The starting design is an 87-residue minibinder set against a bacterial RapZ C-terminal domain-containing protein. Every structure and binding effect described here is predicted by computation, and none has been measured in a laboratory.

Target sequence: MEIIKNGTGRLRVTLFSFGFKHGHPEADLVWDVRFLPNPYWVPALKEYSGLEQEVARYVLDNEAGQEFLRLVEPLVQFTLNHHHRAKREMIRLAIGCTGGRHRSVAVTEFLGRALARRDYCVEVFHRDIDKR

Starting binder sequence: SLKKARKIVRKMVKVLKKAAKNKKLSKELLKEMKKLRKEIKKLIKSGEITKDQVGEMFNENPEEMDYVEEELSEDDLDAAFDYLLEN

A model of the two together, with the target as the first chain:
Amino acid sequence: MEIIKNGTGRLRVTLFSFGFKHGHPEADLVWDVRFLPNPYWVPALKEYSGLEQEVARYVLDNEAGQEFLRLVEPLVQFTLNHHHRAKREMIRLAIGCTGGRHRSVAVTEFLGRALARRDYCVEVFHRDIDKR
Amino acid sequence: SLKKARKIVRKMVKVLKKAAKNKKLSKELLKEMKKLRKEIKKLIKSGEITKDQVGEMFNENPEEMDYVEEELSEDDLDAAFDYLLEN
């Protein structure tokens, strides 16, 4: 019996967050989400990360956030589907905000869950979440 | 009341942007920050607005605040922002 790799082993998706102030990522697709509300300016949220539910809600539970998610999710799925049809083995998708702790983390977590539900083999990490 | 707070925040944004452009807080900028702090503090103390509502008003100035966050060190930014909103 062979040990089967995570997912299908056909298209591997690396999805990660980063902060622009900590250097541009090495990725195939980069999405700048700095247009979303910045929790850094809200005293109650500043010291948490986009992993916290209240921060993620602040970033995403608003008109711009919901519109963005509604548009970006099908676009990413379309893009990944066509890369898969083209026999690509891996694609790296990076989500960026200024510090890489709040907005990009929240969006990355949402997309990671959405893609996992659709049988993509997705690795998720947060490059700059612990940086100042 | 909200309109008044927004005016004060826009002035705070301008001060922060100048500090970011110059990479330091001059005596003139510190004096303006002290004035703006007093003005916003009155509104918070009266119960007309909260600190979080004031914080949210900075997000109405996204380009300027992105520039400020990029150009100031996190230590300088924390110090300035905490000063403007602390009791």
């Amino acid at each position: 019996m062979e040990i089967i790799k995570n997912g299908t082993g056909r298209l591997r998706v690396t999805l990660f967050s980063f902060g622009f102030k900590h250097g541009h990522p090495e990725a195939d697709l980069v999405w700048d989400v700095r247009f979303l509300p910045n929790p850094y300016w809200v005293p109650a949220l500043k010291e948490y990360s986009g992993l916290e539910q209240e921060v993620a809600r602040y970033v995403l539970d608003n008109e711009a956030g919901q519109e963005f998610l509604r548009l970006v999710e099908p676009l990413v799925q379309f893009t990944l589907n066509h890369h898969h049809r083209a026999k690509r083995e891996m694609i790296r998708l990076a989500i960026g905000c200024t510090g890489g702790r709040h907005r990009s983390v929240a969006v990355t977590e949402f997309l990671g869950r959405a893609l996992a539900r659709r049988d993509y083999c997705v690795e998720v990490f947060h490059r700059d979440i612990d940086k100042r | 009341s909200l309109k008044k707070a927004r005016k004060i925040v826009r002035k705070m944004v301008k001060v922060l942007k100048k500090a970011a452009k110059n990479k330091k807080l001059s005596k003139e900028l510190l004096k303006e920050m002290k004035k703006l702090r007093k003005e916003i503090k009155k509104l918070i103390k009266s119960g007309e607005i909260t600190k979080d509502q004031v914080g949210e008003m900075f997000n109405e100035n996204p380009e300027e605040m992105d520039y400020v966050e990029e150009e100031l060190s996190e230590d300088d930014l924390d110090a300035a922002f905490d000063y403007l909103l602390e009791n």

The binder meets the target with its third, fourth and fifth helices. Its Phe58, Met65, Glu69, Leu77 and Phe81 gather around the target's Trp41, while Asp52 and Asn59 make hydrogen bonds to target loops on either side of that residue. Acidic side chains on the binder's fourth and fifth helices form salt bridges with the target's Arg34, Lys46, Arg101, Arg103 and Arg132.

## Variant 1: positions 51 and 70

Arginine in place of Lys51, together with aspartate in place of Glu70, likely leaves complex formation about where it is. On the third helix, Arg51 rests against target Pro43, which the lysine only grazes. On the fourth, Asp70 keeps the salt bridge to target Arg34. Both substitutions preserve charge, and nearby gains and losses may roughly cancel. The starting design stays.

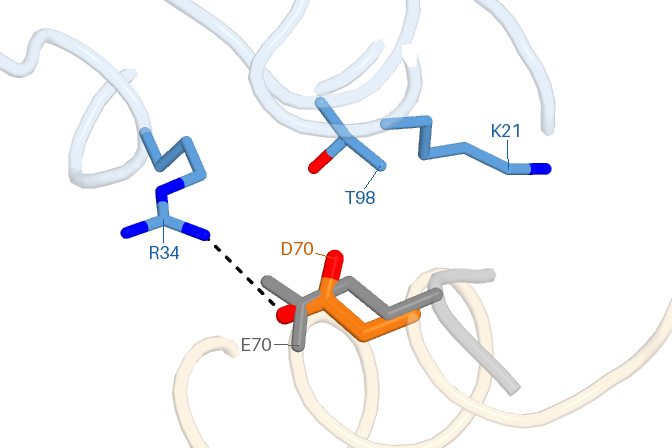
Aspartate in place of binder Glu70 near target Lys21, Arg34 and Thr98, with the old side chain gray, the new one orange and target residues blue. Only one of the repeated predictions is pictured each time, with dashes for its possible hydrogen bonds; the text follows the consensus of the predictions, so the two can differ.

## Variant 2: position 66

With isoleucine in place of Asp66, predicted binding deteriorates sharply. The aspartate, on the fourth helix, lies against target Arg34 and forms a salt bridge with Arg103. The variant cannot be placed reliably on the target, so its contacts are unknown, but a hydrocarbon side chain is plausibly a poor partner for two arginines. Asp66 stays.

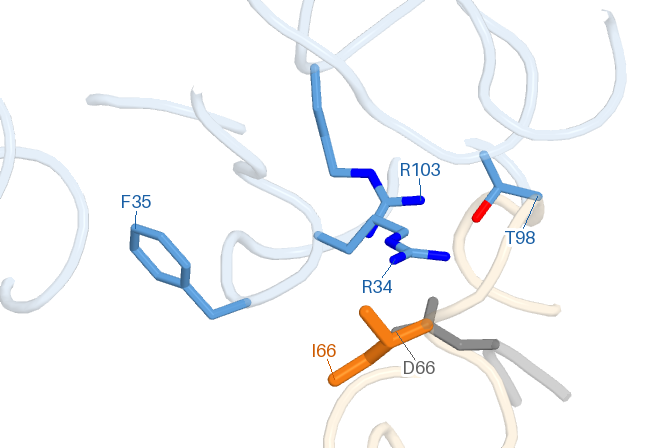
Isoleucine in place of binder Asp66, laid onto the earlier pose, with target Arg34, Phe35, Thr98 and Arg103.

## Variant 3: position 69

Computed scoring places serine in place of Glu69 below the best design so far. From the fourth helix, the glutamate hydrogen-bonds to target Asn38, pairs with Arg103, touches Trp41 and Thr98, and makes a backbone hydrogen bond with Lys21. Serine only brushes this region and is probably too short to reach those partners. Binder Glu74 gains a salt bridge to target Lys21, but the variant is dropped.

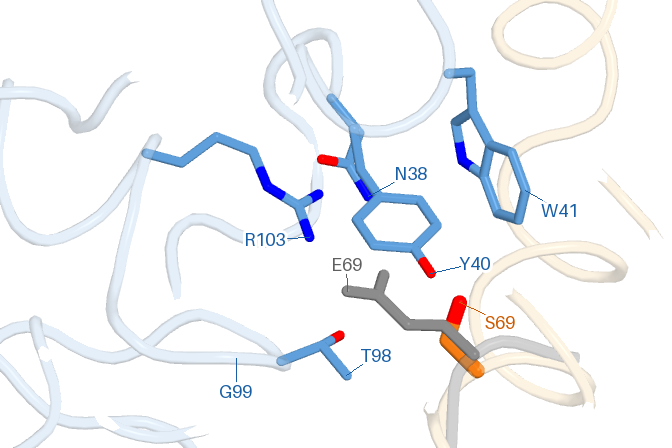
Serine in place of binder Glu69 among target Asn38, Tyr40, Trp41, Thr98 and Arg103.

## Variant 4: position 59

Phenylalanine in place of Asn59 likely disfavors complex formation. The asparagine, on the third helix, hydrogen-bonds to both the backbone of target Asn38 and Tyr58. The phenyl ring can make neither bond and retains only a contact with target Pro37, while binder Glu56 also leaves target Tyr58. Nonpolar bulk seems a poor exchange for those bonds, and Asn59 stays.

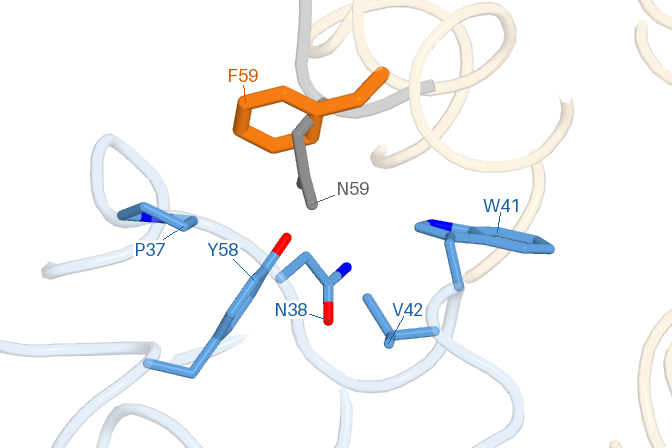
Phenylalanine in place of binder Asn59 beside target Pro37, Asn38 and Tyr58.

## Variant 5: position 84

Modelled binding improves with tyrosine in place of Leu84. Neither residue at this fifth-helix position touches the target consistently. The one contact gained is elsewhere, a salt bridge from binder Glu74 to target Lys46. The effect may be indirect, perhaps through how the helix sits, but the contacts do not establish a cause. Tyr84 is carried forward.

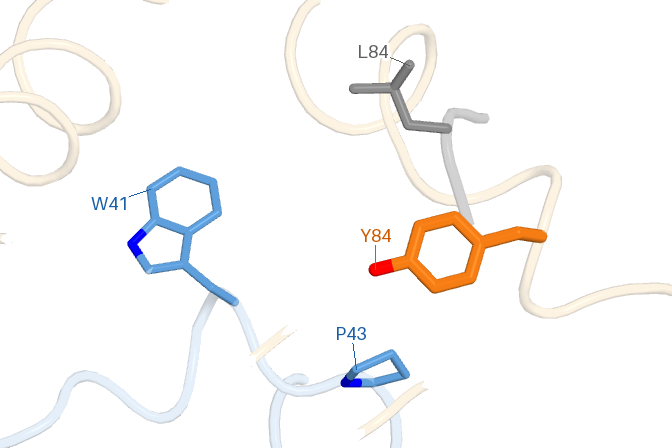
Tyrosine in place of binder Leu84, with the old binder laid onto the new pose, and target Trp41 and Pro43.

## Variant 6: position 65

Valine in place of Met65 is predicted to score below the best design so far. Both fourth-helix residues touch target Trp41. With valine, binder Leu16 also reaches that ring, but Glu69 leaves it, and Asp52 loses its hold on target Val42 and Ala44. A shorter, branched side chain may seat the tryptophan differently and disturb the neighboring contacts. Met65 stays.

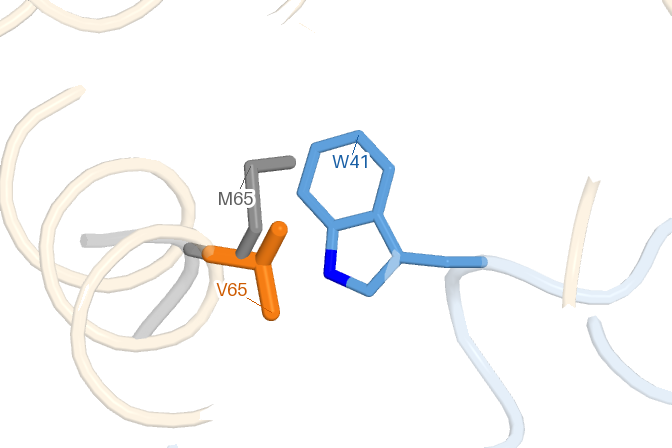
Valine in place of binder Met65 beside target Trp41.

## Variant 7: position 81

Methionine in place of Phe81 likely leaves complex formation essentially unaffected. It keeps the fifth helix in contact with target Trp41. Binder Val68 joins that ring as Glu69 leaves it, and binder Leu85 parts from target Pro43. A sizeable nonpolar side chain appears sufficient here, aromatic or not. With no clear gain, Phe81 stays.

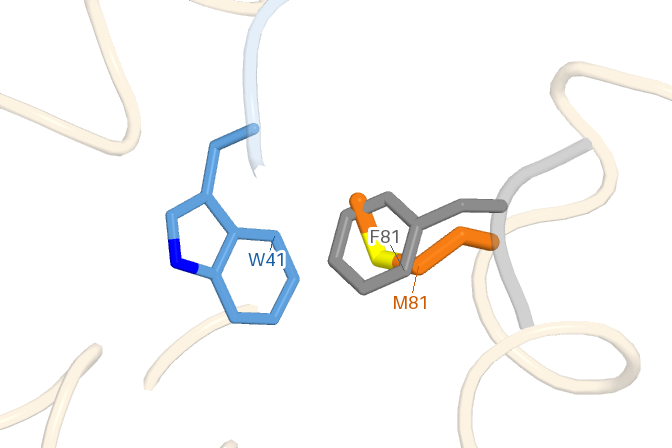
Methionine in place of binder Phe81 beside target Trp41.

## Variant 8: position 84

With phenylalanine in place of Tyr84, expected binding deteriorates greatly. Only a hydroxyl is removed, and neither ring has a lasting contact with the target. Yet hydrogen bonds vanish elsewhere, between binder Glu56, Asp66 and Glu69 and target Tyr58, Thr98 and Lys21 respectively, although binder Asp78 gains one to target Tyr40. The hydroxyl seems to matter, for reasons the local contacts do not reveal. Tyr84 stays.

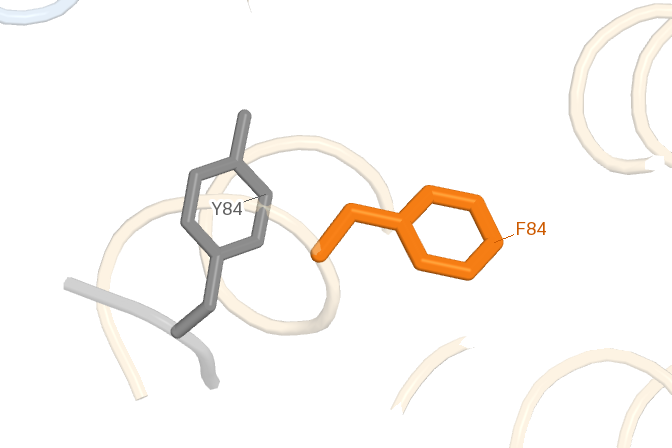
Phenylalanine in place of binder Tyr84, with the old binder laid onto the new pose and no target residue close enough to draw.

## Variant 9: position 59

Computed scoring puts glutamate in place of Asn59 far below the best design so far. Glutamate still bonds to the backbone of target Asn38 and touches Pro37, but the hydrogen bond to Tyr58 is gone. Binder Glu56 also loses target Tyr58, and binder Asp52 loses target Val42. As phenylalanine breaks the same Tyr58 contacts, the site appears to suit a compact, neutral amide. Asn59 stays.

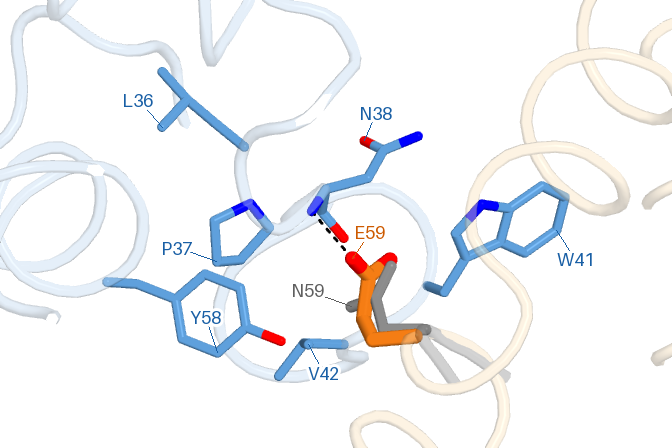
Glutamate in place of binder Asn59 near target Pro37, Asn38, Val42 and Tyr58.

## Variant 10: position 70

Methionine in place of Glu70 likely favors complex formation. The glutamate touches target Lys21 and forms a salt bridge with Arg34. Methionine gives up that bridge and lies across target Phe20, Lys21 and Thr98. The charge pair is evidently dispensable, and a long, flexible side chain without a negative charge may suit this partly nonpolar patch better. Met70 is carried forward.

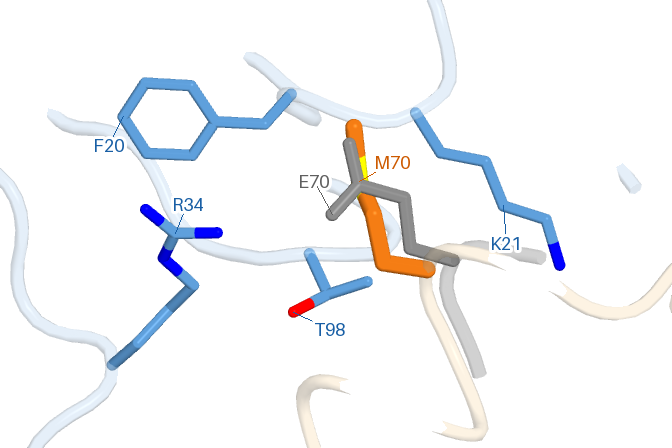
Methionine in place of binder Glu70 with target Phe20, Lys21, Arg34 and Thr98.

## Variant 11: position 66

Predicted binding deteriorates with tryptophan in place of Asp66. The ring still lies against target Arg34, but the aspartate's hydrogen bond to Thr98 and salt bridge to Arg103 are lost. Binder Glu69 also comes away from target Tyr40 and Thr98, though it gains a hydrogen bond to Trp41. Taken with the isoleucine result, this suggests that the small carboxylate is what counts. Asp66 stays.

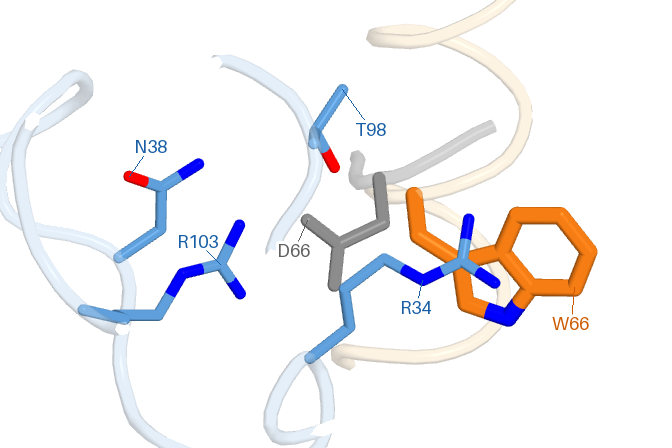
Tryptophan in place of binder Asp66 among target Arg34, Asn38, Thr98 and Arg103.

## Variant 12: position 52

Tyrosine in place of Asp52 is computed to score far below the best design so far. The third-helix aspartate touches target Val42 and hydrogen-bonds to the backbone of Ala44, whereas tyrosine finds no stable partner. The binder moves on the target, losing the contact of its Asn59 with target Asn38 and the salt bridge of its Asp75 with target Arg132. The aspartate probably helps hold the binder in position, and it stays.

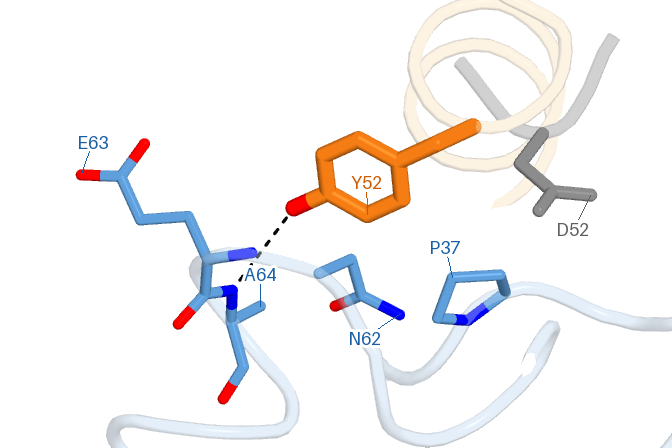
Tyrosine in place of binder Asp52, with the old binder laid onto the new pose, and target Pro37, Asn62, Glu63 and Ala64.

## Variant 13: positions 65 and 66

Glutamate in place of Met65, with tryptophan in place of Asp66, likely disfavors complex formation strongly. No dependable arrangement of the complex emerges. The pair removes both a nonpolar partner of target Trp41 and the carboxylate that engages Thr98 and Arg103. The tryptophan alone costs less, so a charge beside target Trp41 probably adds to the penalty. Neither substitution is kept.

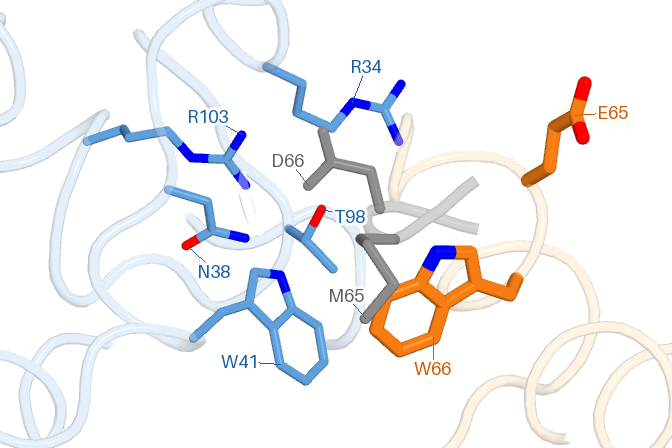
Glutamate in place of binder Met65 and tryptophan in place of Asp66, laid onto the earlier pose, with target Arg34, Trp41, Thr98 and Arg103.

## Variant 14: position 70

With lysine in place of Met70, modelled binding remains comparable. Lysine touches only target Lys21, giving up Phe20 and Thr98 at no clear cost. Those extra contacts are therefore unlikely to be the whole reason methionine outdoes glutamate. What methionine and lysine share is a long, flexible chain with no negative charge. Met70 stays.

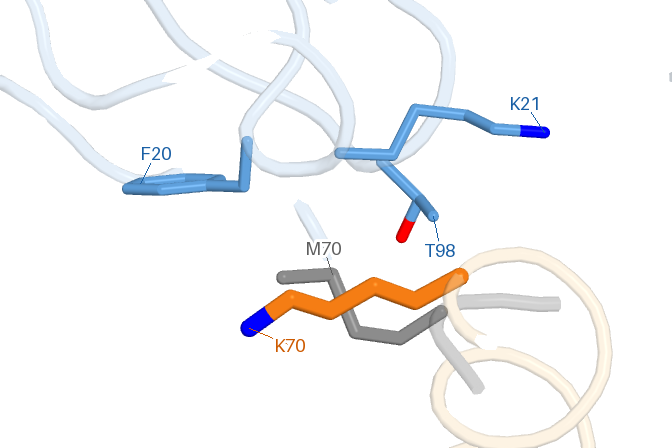
Lysine in place of binder Met70 near target Phe20, Lys21 and Thr98.

## Variant 15: positions 69 and 77

Computed scoring places glutamine in place of Glu69, combined with threonine in place of Leu77, above the best design so far. Gln69 keeps the hydrogen bonds with target Lys21 and Asn38 and the contacts with Tyr40 and Thr98, but loses Trp41 and the Arg103 salt bridge. On the fifth helix, Thr77 touches target Tyr40 and Trp41 as leucine does. Binder Val68 now reaches target Trp41 and binder Glu74 lies against target Lys46, although binder Asp78 comes near the like-charged target Glu47. Neither substitution can be credited alone, and both are carried forward.

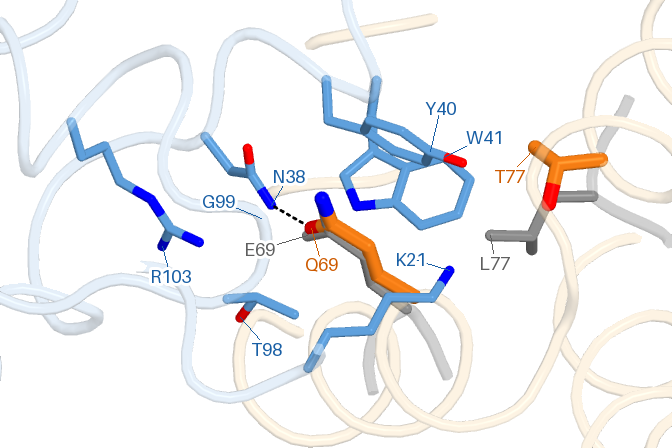
Glutamine in place of binder Glu69 and threonine in place of Leu77, with target Lys21, Asn38, Tyr40, Trp41, Thr98 and Arg103.

## Variant 16: positions 55 and 68

Isoleucine in place of Gly55, together with threonine in place of Val68, likely disfavors complex formation by a wide margin. The variant has no trustworthy placement on the target. Gly55, on the third helix, skims target Trp41, Val42 and Pro43, so a bulky side chain there may not fit. Threonine adds a hydroxyl where the fourth-helix valine meets target Trp41. Either could be responsible, and neither is kept.

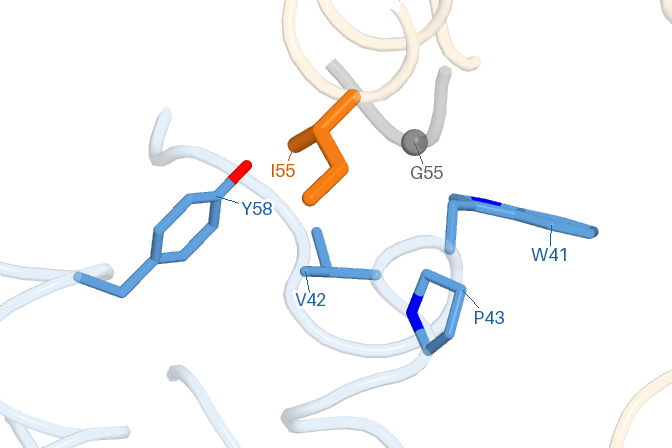
Isoleucine in place of binder Gly55, laid onto the earlier pose, with target Trp41, Val42, Pro43 and Tyr58.

## Variant 17: position 69

Expected binding deteriorates sharply with leucine in place of Gln69. Leucine retains the backbone hydrogen bond with target Lys21 and touches Tyr40 and Trp41, but loses Thr98 and cannot hydrogen-bond to Asn38. Binder Asp66 loses its own bond to target Asn38, and binder Val68 leaves target Trp41. Serine also misses Asn38, so this position appears to need both reach and a polar tip. Gln69 stays.

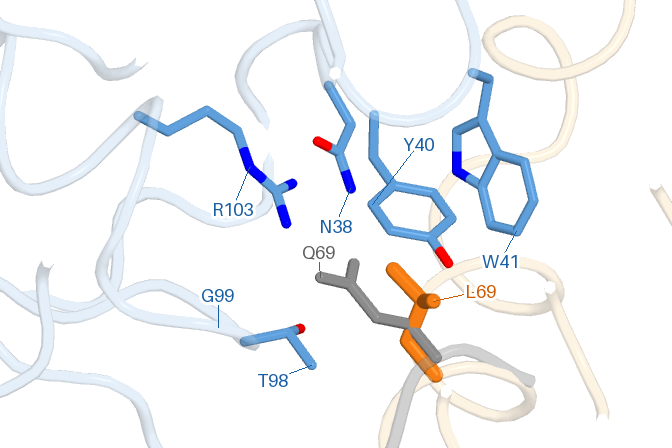
Leucine in place of binder Gln69 among target Asn38, Tyr40, Trp41 and Thr98.

## The resulting design and what the target wants

The best design overall is variant 15, which carries Gln69, Met70, Thr77 and Tyr84. It is predicted to bind far better than the starting design, and its interface is modelled with confidence.

Final binder sequence: SLKKARKIVRKMVKVLKKAAKNKKLSKELLKEMKKLRKEIKKLIKSGEITKDQVGEMFNENPEEMDYVQMELSEDDTDAAFDYYLEN

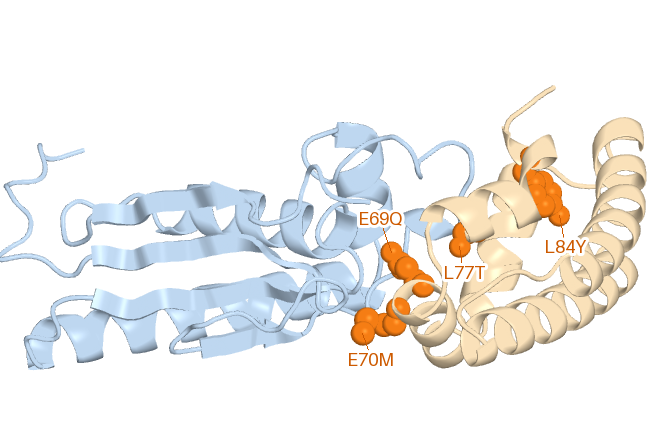
The whole final complex, with the target pale blue, the binder pale orange and the side chains that differ from the start as orange spheres.

The predictions favor a largely nonpolar cradle for target Trp41, built from binder Phe58, Met65, Val68, Thr77 and Phe81. Methionine fares better than valine at position 65, while position 81 accepts either phenylalanine or methionine.

Around that cradle, they favor specific polar side chains on the binder: Asp52 for the backbone of target Ala44, Asn59 for target Asn38 and Tyr58, Asp66 for target Thr98 and Arg103, and a long hydrogen-bonding residue such as glutamine at 69 for target Asn38. Binder Glu74, Asp75 and Asp78 pair with the basic patch of target Lys46, Arg101 and Arg132, though none is varied here. Position 70 does better with methionine or lysine than with an acid, and position 84 prefers tyrosine despite having no consistent target contact.

The predictions argue against large or nonpolar replacements at binder positions 52, 59 and 66, glutamate at 59, and serine or leucine at 69. Less certainly, since the evidence comes from paired substitutions, they also discourage charge at 65, bulk at 55 and polarity at 68.